Researcher: How can a small helical protein cover exposed hydrophobic side chains while accommodating the charges around them? That is the problem at this site on ribosomal RNA small subunit methyltransferase E, from a Deltaproteobacteria bacterium.

The target sequence is: MEANTAMPRFFAEIHGSRAIIRGKDVSHIRGPLRMDIGERILVRDHTKGYVGIIRSIEHDRITVDIERKTPLVDRTKRTIRLGICMIALKDMDTIVRFATELGVSEIIPVVSSRSNIVRISSKRFERWQAIIMEAVKQCERKSIPVLYDVLVMDDFIRSSSIRWPYKYFGHKEGELSLVDIKHDDVGIIIGPEGGFTADEIDMFHDNAFIPVNMGKTTLRSITSAITAVAFLGI

The starting minibinder is: MTAEELLDDFSEQLDFLFGGLFKKALKAMKKMYEKGEEPPENAEDMFKQRGITSTDEKYFEAMKKIYKALVEMLKELQ

Predicted structure:
């Protein structure tokens, strides 16, 4: 019994006992998935999940009769805050996708001294939001991560000093390991492949960030960000 | 980035974090990829095949999450 577990849960507008699916998902449901009237389908809004039966399929929407609630559940109770220093935009796309699947709570892109990319277009930001929503749909998580606008390092440090109760940064000379972090609300910033400058490290220390050893060599920020979110979410 | 580079990066970092336990899974994945085979999508199947266990359930859950993410990233590189 089930909308197939290989099938994602589609975002929909919920109106009482009815759900309306719009946008790109309509063509996906009709085409690749070959679904039709009378079949069961999983839907959700921002907070609640449902299963229903397809009532109608139109050019720009699919109407679903809601049969029952199917609760959405987060697999971690921890709040995980990720600062990620700007690297190649394709790599940023990958981090955003997989951090979302791994249960990240917020993502803050940061311009560090060694970042070559200092701004993103509104279209790139919208792309990252779309990546988040698709990942949420695919991994069945309840909460939707918050994506922040790109911050310069000084602004990130000011924001995190107010908002992050426990603050960490990735650094090869750190004595603390990811596995030693047990707090329920934690933040970590991951540097670009070139790491942080001495001035940035001093700023982290001056603002009560604790260095976390990410291994002897961190060749790619993707690896560091993904392992950090995975470990902090246990 | 290539599948080999991705696997090498993860191998280095996860060897540090898991003391080599996850390394056997990563080496098996690399050999499967070189033969044109796909690794199991289910982490538990891979871990049973390689005798990978942990007495710490939270660390074992982290290993499974990382494995799943890695398999998905490798599929996207294809």
């Amino acid at each position: 019994m089930e909308a197939n577990t290989a099938m994602p849960r589609f975002f929909a507008e919920i109106h009482g006992s009815r759900a309306i699916i719009r946008g790109k998902d309509v063509s996906h449901i009709r085409g690749p998935l070959r679904m039709d009237i009378g079949e069961r389908i999983l839907v959700r809004d921002h907070t609640k999940g449902y299963v229903g039966i397809i009532r109608s399929i139109e050019h720009d929407r699919i109407t679903v009769d809601i049969e029952r609630k199917t609760p959405l559940v987060d697999r971690t109770k921890r709040t995980i805050r990720l600062g990620i220093c700007m690297i190649a935009l394709k790599d940023m796309d990958t981090i955003v996708r997989f951090a979302t699947e791994l249960g990240v709570s917020e993502i803050i892109p940061v311009v560090s001294s060694r970042s070559n990319i200092v701004r993103i277009s509104s279209k790139r930001f919208e792309r990252w939001q779309a990546i988040i929503m698709e990942a949420v749909k695919q991994c069945e998580r309840k909460s939707i991560p918050v994506l922040y606008d790109v911050l310069v390092m000084d602004d990130f440090i000011r924001s995190s000093s107010i908002r992050w109760p426990y603050k960490y940064f990735g650094h090869k000379e750190g004595e603390l390991s990811l596995v030693d972090i047990k707090h329920d609300d934690v933040g970590i910033i991951i540097g670009p492949e070139g790491g942080f400058t001495a001035d940035e490290i001093d700023m982290f220390h001056d603002n009560a960030f604790i260095p976390v050893n990410m291994g002897k060599t961190t060749l790619r920020s993707i690896t560091s960000a993904i392992t950090a979110v995975a470990f902090l979410g246990i | 980035m290539t599948a080999e580079e991705l696997l090498d990066d993860f191998s280095e970092q996860l060897d540090f974090l898991f003391g080599g336990l996850f390394k056997k899974a990563l080496k098996a994945m690399k050999k499967m990829y070189e033969k044109g085979e796909e690794p199991p999508e289910n982490a538990e199947d891979m871990f049973k095949q390689r005798g990978i266990t942990s007495t710490d359930e939270k660390y074992f859950e982290a290993m499974k999450k990382i494995y799943k993410a890695l398999v998905e990233m490798l599929k996207e590189l294809q």

Modeller: Binder helices 1 and 4 lie across a patch that includes target F98, I226 and F231, bordered by target R97 and R220. All structures and binding outcomes here are computed, not measured.

Researcher: The first candidate changes the binder from D to T at position 9 and K to L at position 58. D9 forms a salt bridge with target R220, and K58 rests against target I234.

Modeller: Predicted affinity is lower, so the starting design remains the current lead. No reliable pose emerges, leaving the lost salt bridge only a possible cause.

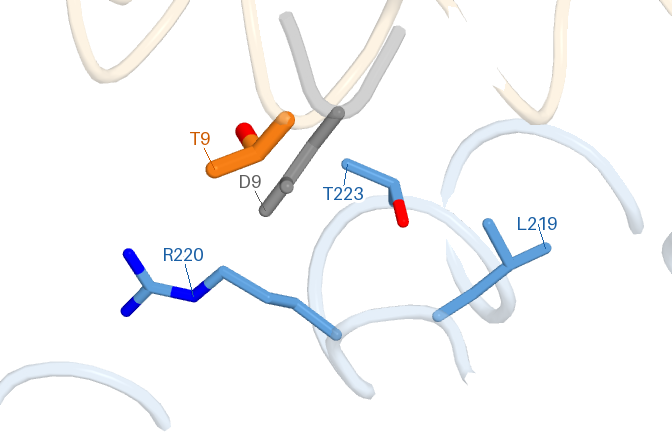
D to T at position 9 near target L219, R220 and T223, with old side chains gray, new ones orange and target residues blue. Each close-up shows one of several predicted models, with close polar atoms joined by dashes; some don't hold up in repeat predictions, and the text doesn't count them.

Researcher: What about E to K at position 5 with I to V at position 66? E5 pairs with target R220, while I66 contacts target A230 and F231.

Modeller: This is predicted to destabilize the complex. The pose is again uncertain, though charge repulsion or reduced packing could contribute.

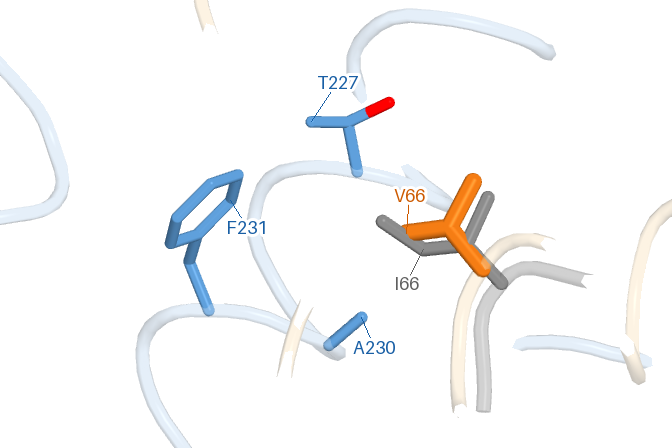
I to V at position 66, beside target A230 and F231.

Researcher: And K to A at position 65 with A to I at position 69? These helix 4 residues only graze target L102 and F98, respectively.

Modeller: The pair is expected to enhance affinity and becomes the current lead. A65 stays peripheral, while I69 reaches target F98, L102 and I226, probably filling hydrophobic space that alanine leaves open.

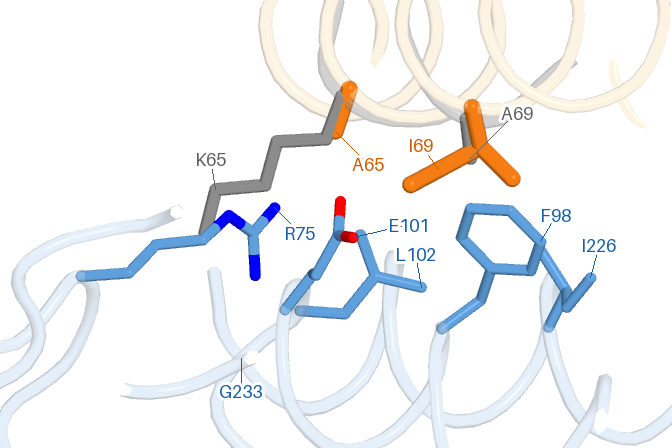
A to I at position 69 and K to A at position 65, near target F98, L102 and I226.

Researcher: In helix 1, consider F to K at position 10 and Q to E at position 13. F10 lies against target T223 and I226; Q13 hydrogen-bonds to target T223 and the M214 backbone.

Modeller: Predicted affinity is much lower. E13 gains a salt bridge with target R220, but K10 hardly reaches the surface. Lost aromatic packing may outweigh the new charge pair.

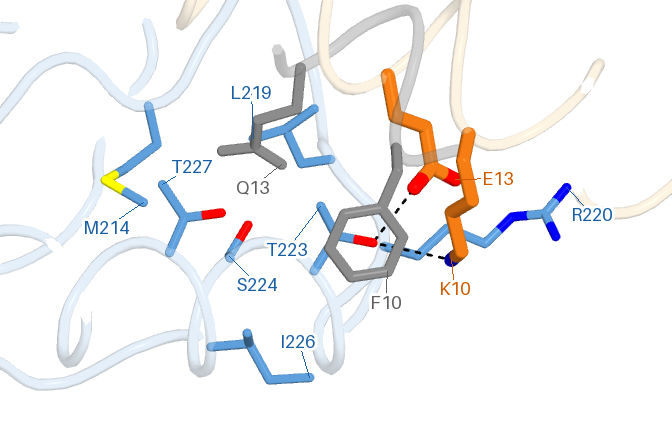
Q to E at position 13 and F to K at position 10, near target R220, T223 and I226.

Researcher: What of E to Y at position 12 and E to H at position 72? E12 touches target L219; E72 contacts target F98 and pairs with R97, close to E101.

Modeller: They are predicted to be deleterious. Y12 moves to target K216, and H72 keeps the F98 contact without the salt bridge, a plausible cost.

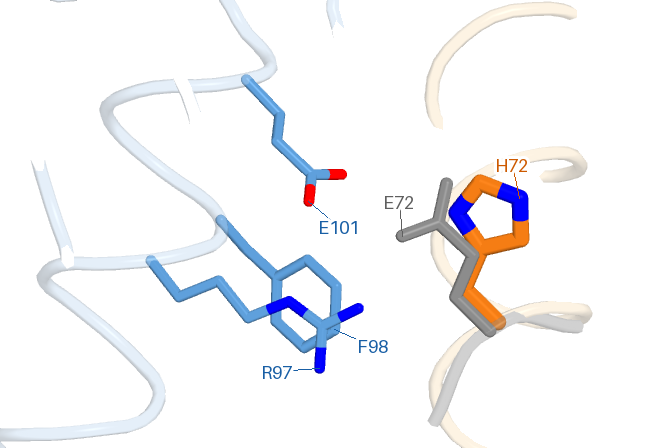
E to H at position 72, beside target R97, F98 and E101.

Researcher: Take L to T at position 14 and F to L at position 18. L14 brushes target T227, and F18 meets target F231.

Modeller: This candidate is predicted to stabilize the complex and becomes the current lead. T14 makes no lasting contact, and L18 still meets F231. Binder L17 shifts from target T227 to L178, and E5 pairs with target R220, but the contacts offer no clear explanation.

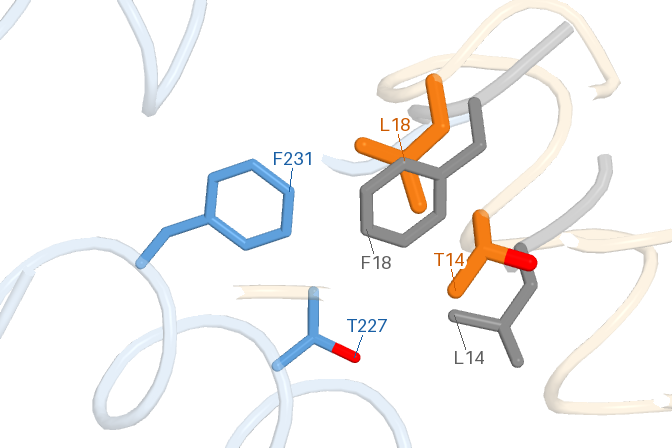
F to L at position 18 and L to T at position 14, near target T227 and F231.

Researcher: How about Q to L at position 13 and I to L at position 69? Q13 hydrogen-bonds to target S224 and the M214 backbone; I69 touches target F98, L102 and I226.

Modeller: Expect a sharp reduction in affinity. L13 trades hydrogen bonds for packing, while L69 retains only L102. Leucine's different branching may fit that hollow poorly.

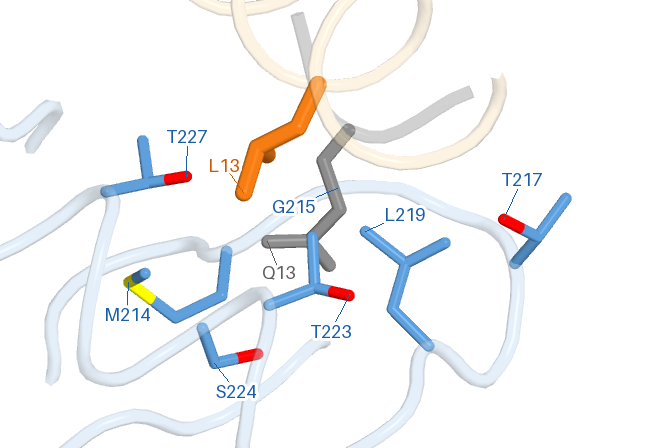
Q to L at position 13, among target M214, L219, T223 and T227.

Researcher: Consider F to K at position 16 and K to M at position 58. F16 covers target N213, M214 and G215. K58 contacts target I234 and hydrogen-bonds to the I181 backbone, near positive R78 and K182.

Modeller: The changes are predicted to destabilize the complex greatly. Both new residues make only glancing contact. Losing the flat ring over the loop and the backbone bond may outweigh any relief of repulsion.

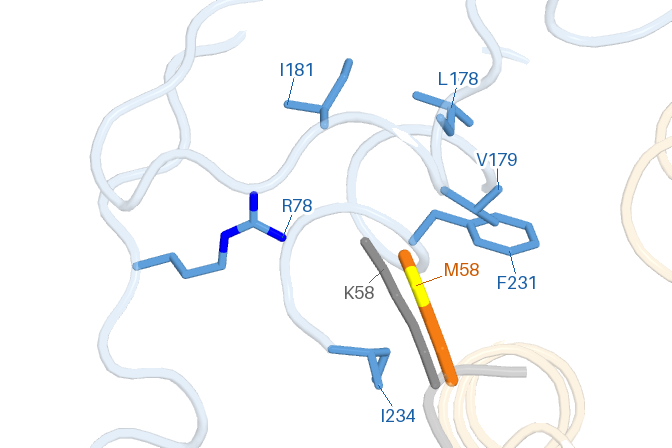
K to M at position 58, near target R78, I181 and I234.

Researcher: What if I to L at position 69 accompanies E to Q at position 72? I69 occupies its hydrophobic hollow, and E72 pairs with target R97.

Modeller: Predicted affinity is far lower. L69 contacts target F98, E101 and L102 but misses I226, and Q72 loses the salt bridge. Either loss could matter.

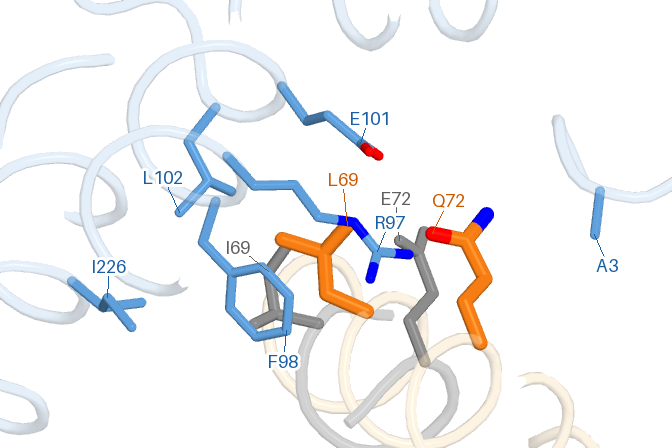
I to L at position 69 and E to Q at position 72, near target R97, F98 and I226.

Researcher: And D to R at position 9 with Q to W at position 13? D9 pairs with target R220, and Q13 sits against target T223.

Modeller: That is predicted to be strongly deleterious. With no trustworthy pose, repulsion from R220 and crowding by tryptophan remain guesses.

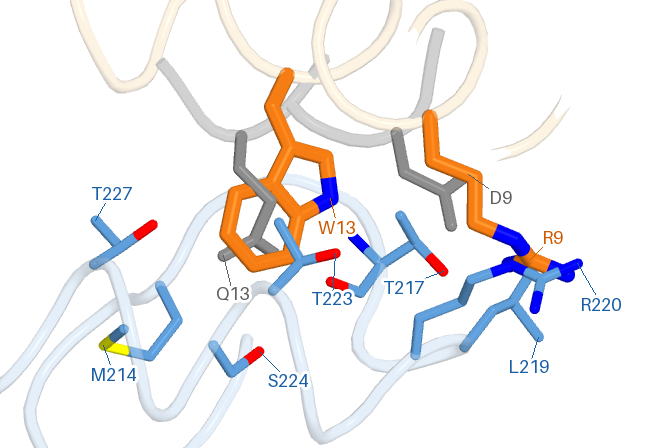
Q to W at position 13 and D to R at position 9, overlaid on the current lead's pose near target R220 and T223.

Researcher: Suppose we have Y to N at position 59 and I to A at position 69. Y59 rests on target V179, and I69 spans target F98, L102 and I226.

Modeller: This is expected to reduce affinity. N59 only skims V179 and F231, and A69 scarcely reaches F98, suggesting too little hydrophobic coverage.

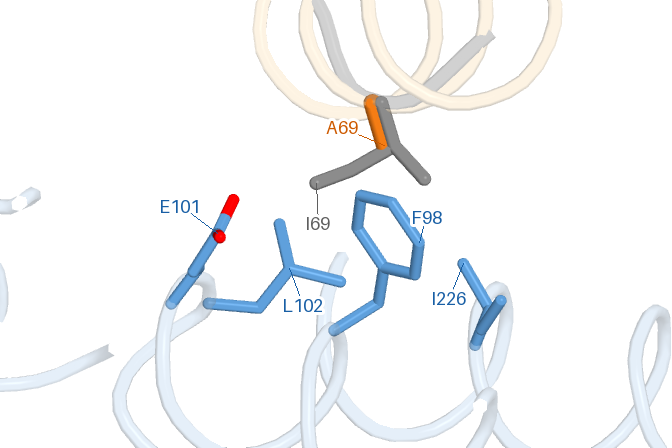
I to A at position 69, near target F98, L102 and I226.

Researcher: What about K to R at position 58 with A to V at position 62? K58 contacts target I181 and I234, and A62 touches target F231.

Modeller: The pair is predicted to be neutral, so the current lead stays. R58 keeps I234 but loses the backbone bond, while V62 adds target A230 and I234. These effects may cancel.

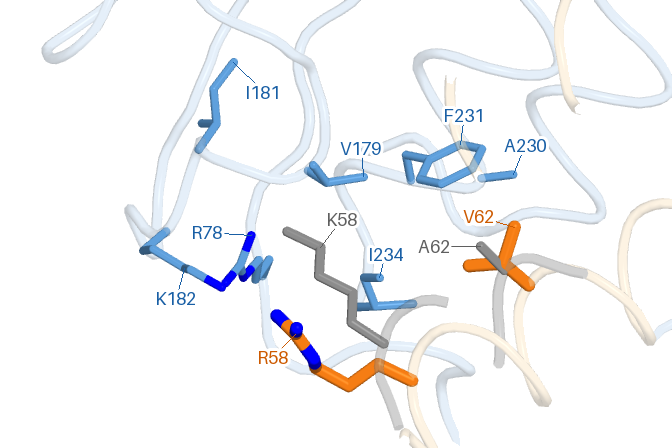
K to R at position 58 and A to V at position 62, near target A230, F231 and I234.

Researcher: Take F to Y at position 10 and Y to D at position 59. F10 contacts target T223 and I226, and Y59 contacts target V179.

Modeller: Predicted affinity is markedly lower. Y10 loses I226, and D59 has no stable contact. Added polarity probably suits these nonpolar partners poorly.

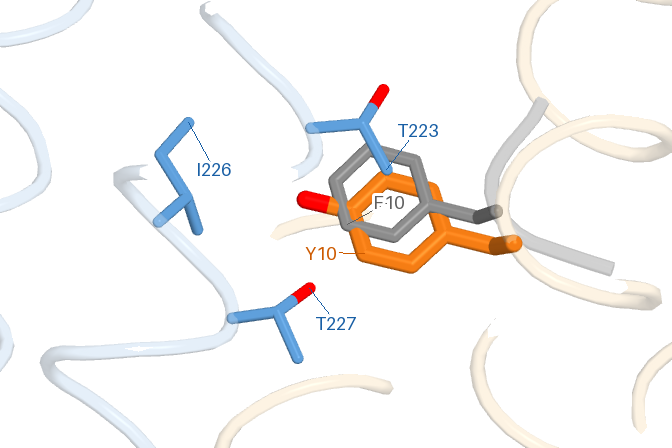
F to Y at position 10, beside target T223 and I226.

Researcher: How about K to I at position 68 and E to S at position 76? K68 has no persistent target contact, while E76 pairs with target R97.

Modeller: They are expected to reduce affinity greatly. Neither new residue engages the target, making the lost salt bridge the likelier cause.

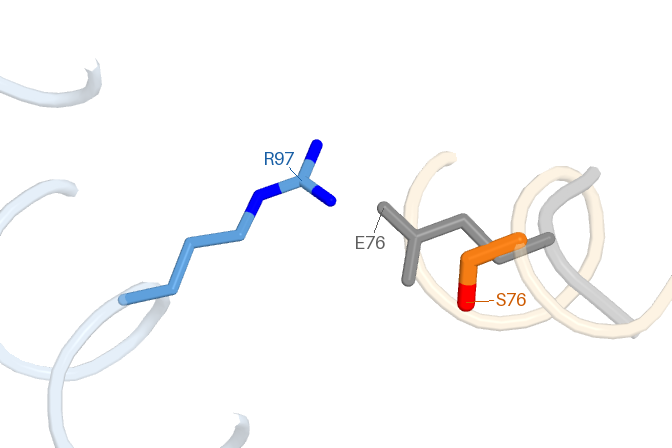
E to S at position 76, beside target R97.

Researcher: And Q to A at position 13 with K to R at position 58? Q13 hydrogen-bonds to target M214 and S224, and K58 to target I181.

Modeller: This is predicted to be beneficial and becomes the current lead. A13 touches target L219, R58 keeps I234, and binder D9 gains hydrogen bonds to target T223 and the R220 backbone. Alanine may let helix 1 settle better, though its effect is not isolated.

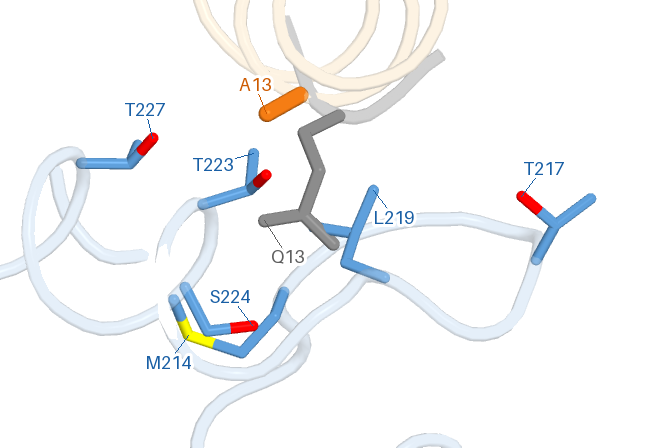
Q to A at position 13, near target M214, L219 and T223.

Researcher: What of E to N at position 5 and E to D at position 12? E5 pairs with target R220; E12 contacts target L219 and hydrogen-bonds to the T217 backbone.

Modeller: Predicted affinity is about the same, and the current lead stays. N5 loses its contact and D12 only grazes L219, suggesting that these edge interactions contribute little.

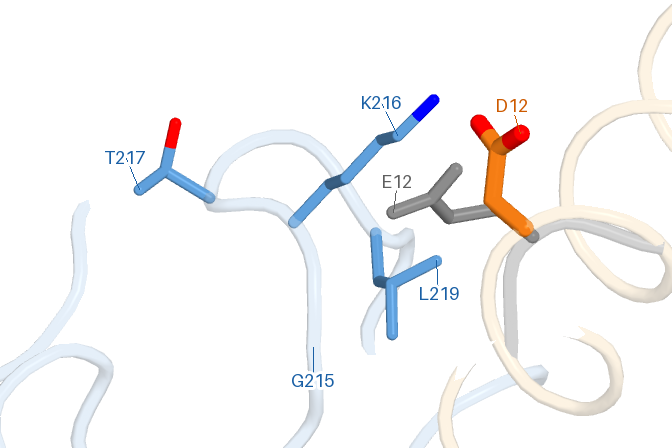
E to D at position 12, near target T217 and L219.

Researcher: Which design is best overall?

Modeller: The current lead, with much higher predicted affinity than the start and a confidently modelled interface. It carries A13, T14, L18, R58, A65 and I69.

Its sequence is: MTAEELLDDFSEATDFLLGGLFKKALKAMKKMYEKGEEPPENAEDMFKQRGITSTDERYFEAMKAIYKILVEMLKELQ

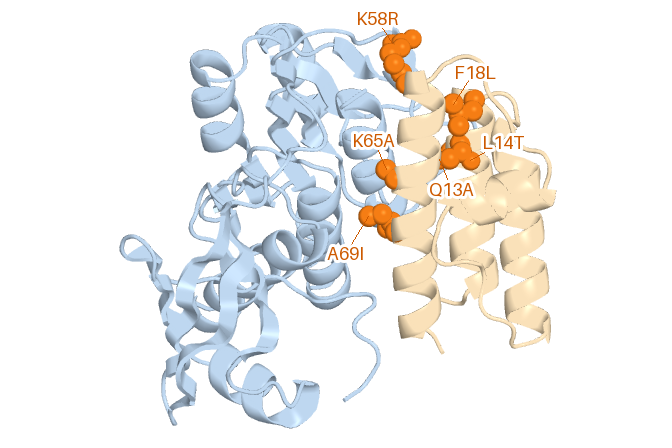
The final complex, with the target pale blue, the binder pale orange and changed side chains as orange spheres.

Researcher: What does this target want from a binder?

Modeller: Changes come in pairs, so individual roles are inferred. The predictions favor a hydrophobic center: binder I69 against target F98, L102 and I226, F10 against I226, F16 over the N213 to G215 loop, Y59 on V179, and L17, L18 and I66 around F231. They favor a small residue at binder position 13, and acids at 9, 72 and 76 facing target R220 and R97. Positions 5, 12 and 62 look more tolerant. They argue against leucine or alanine at 69, bulk at 13, polar replacements for the contacting aromatics, and removing the acids around target R97.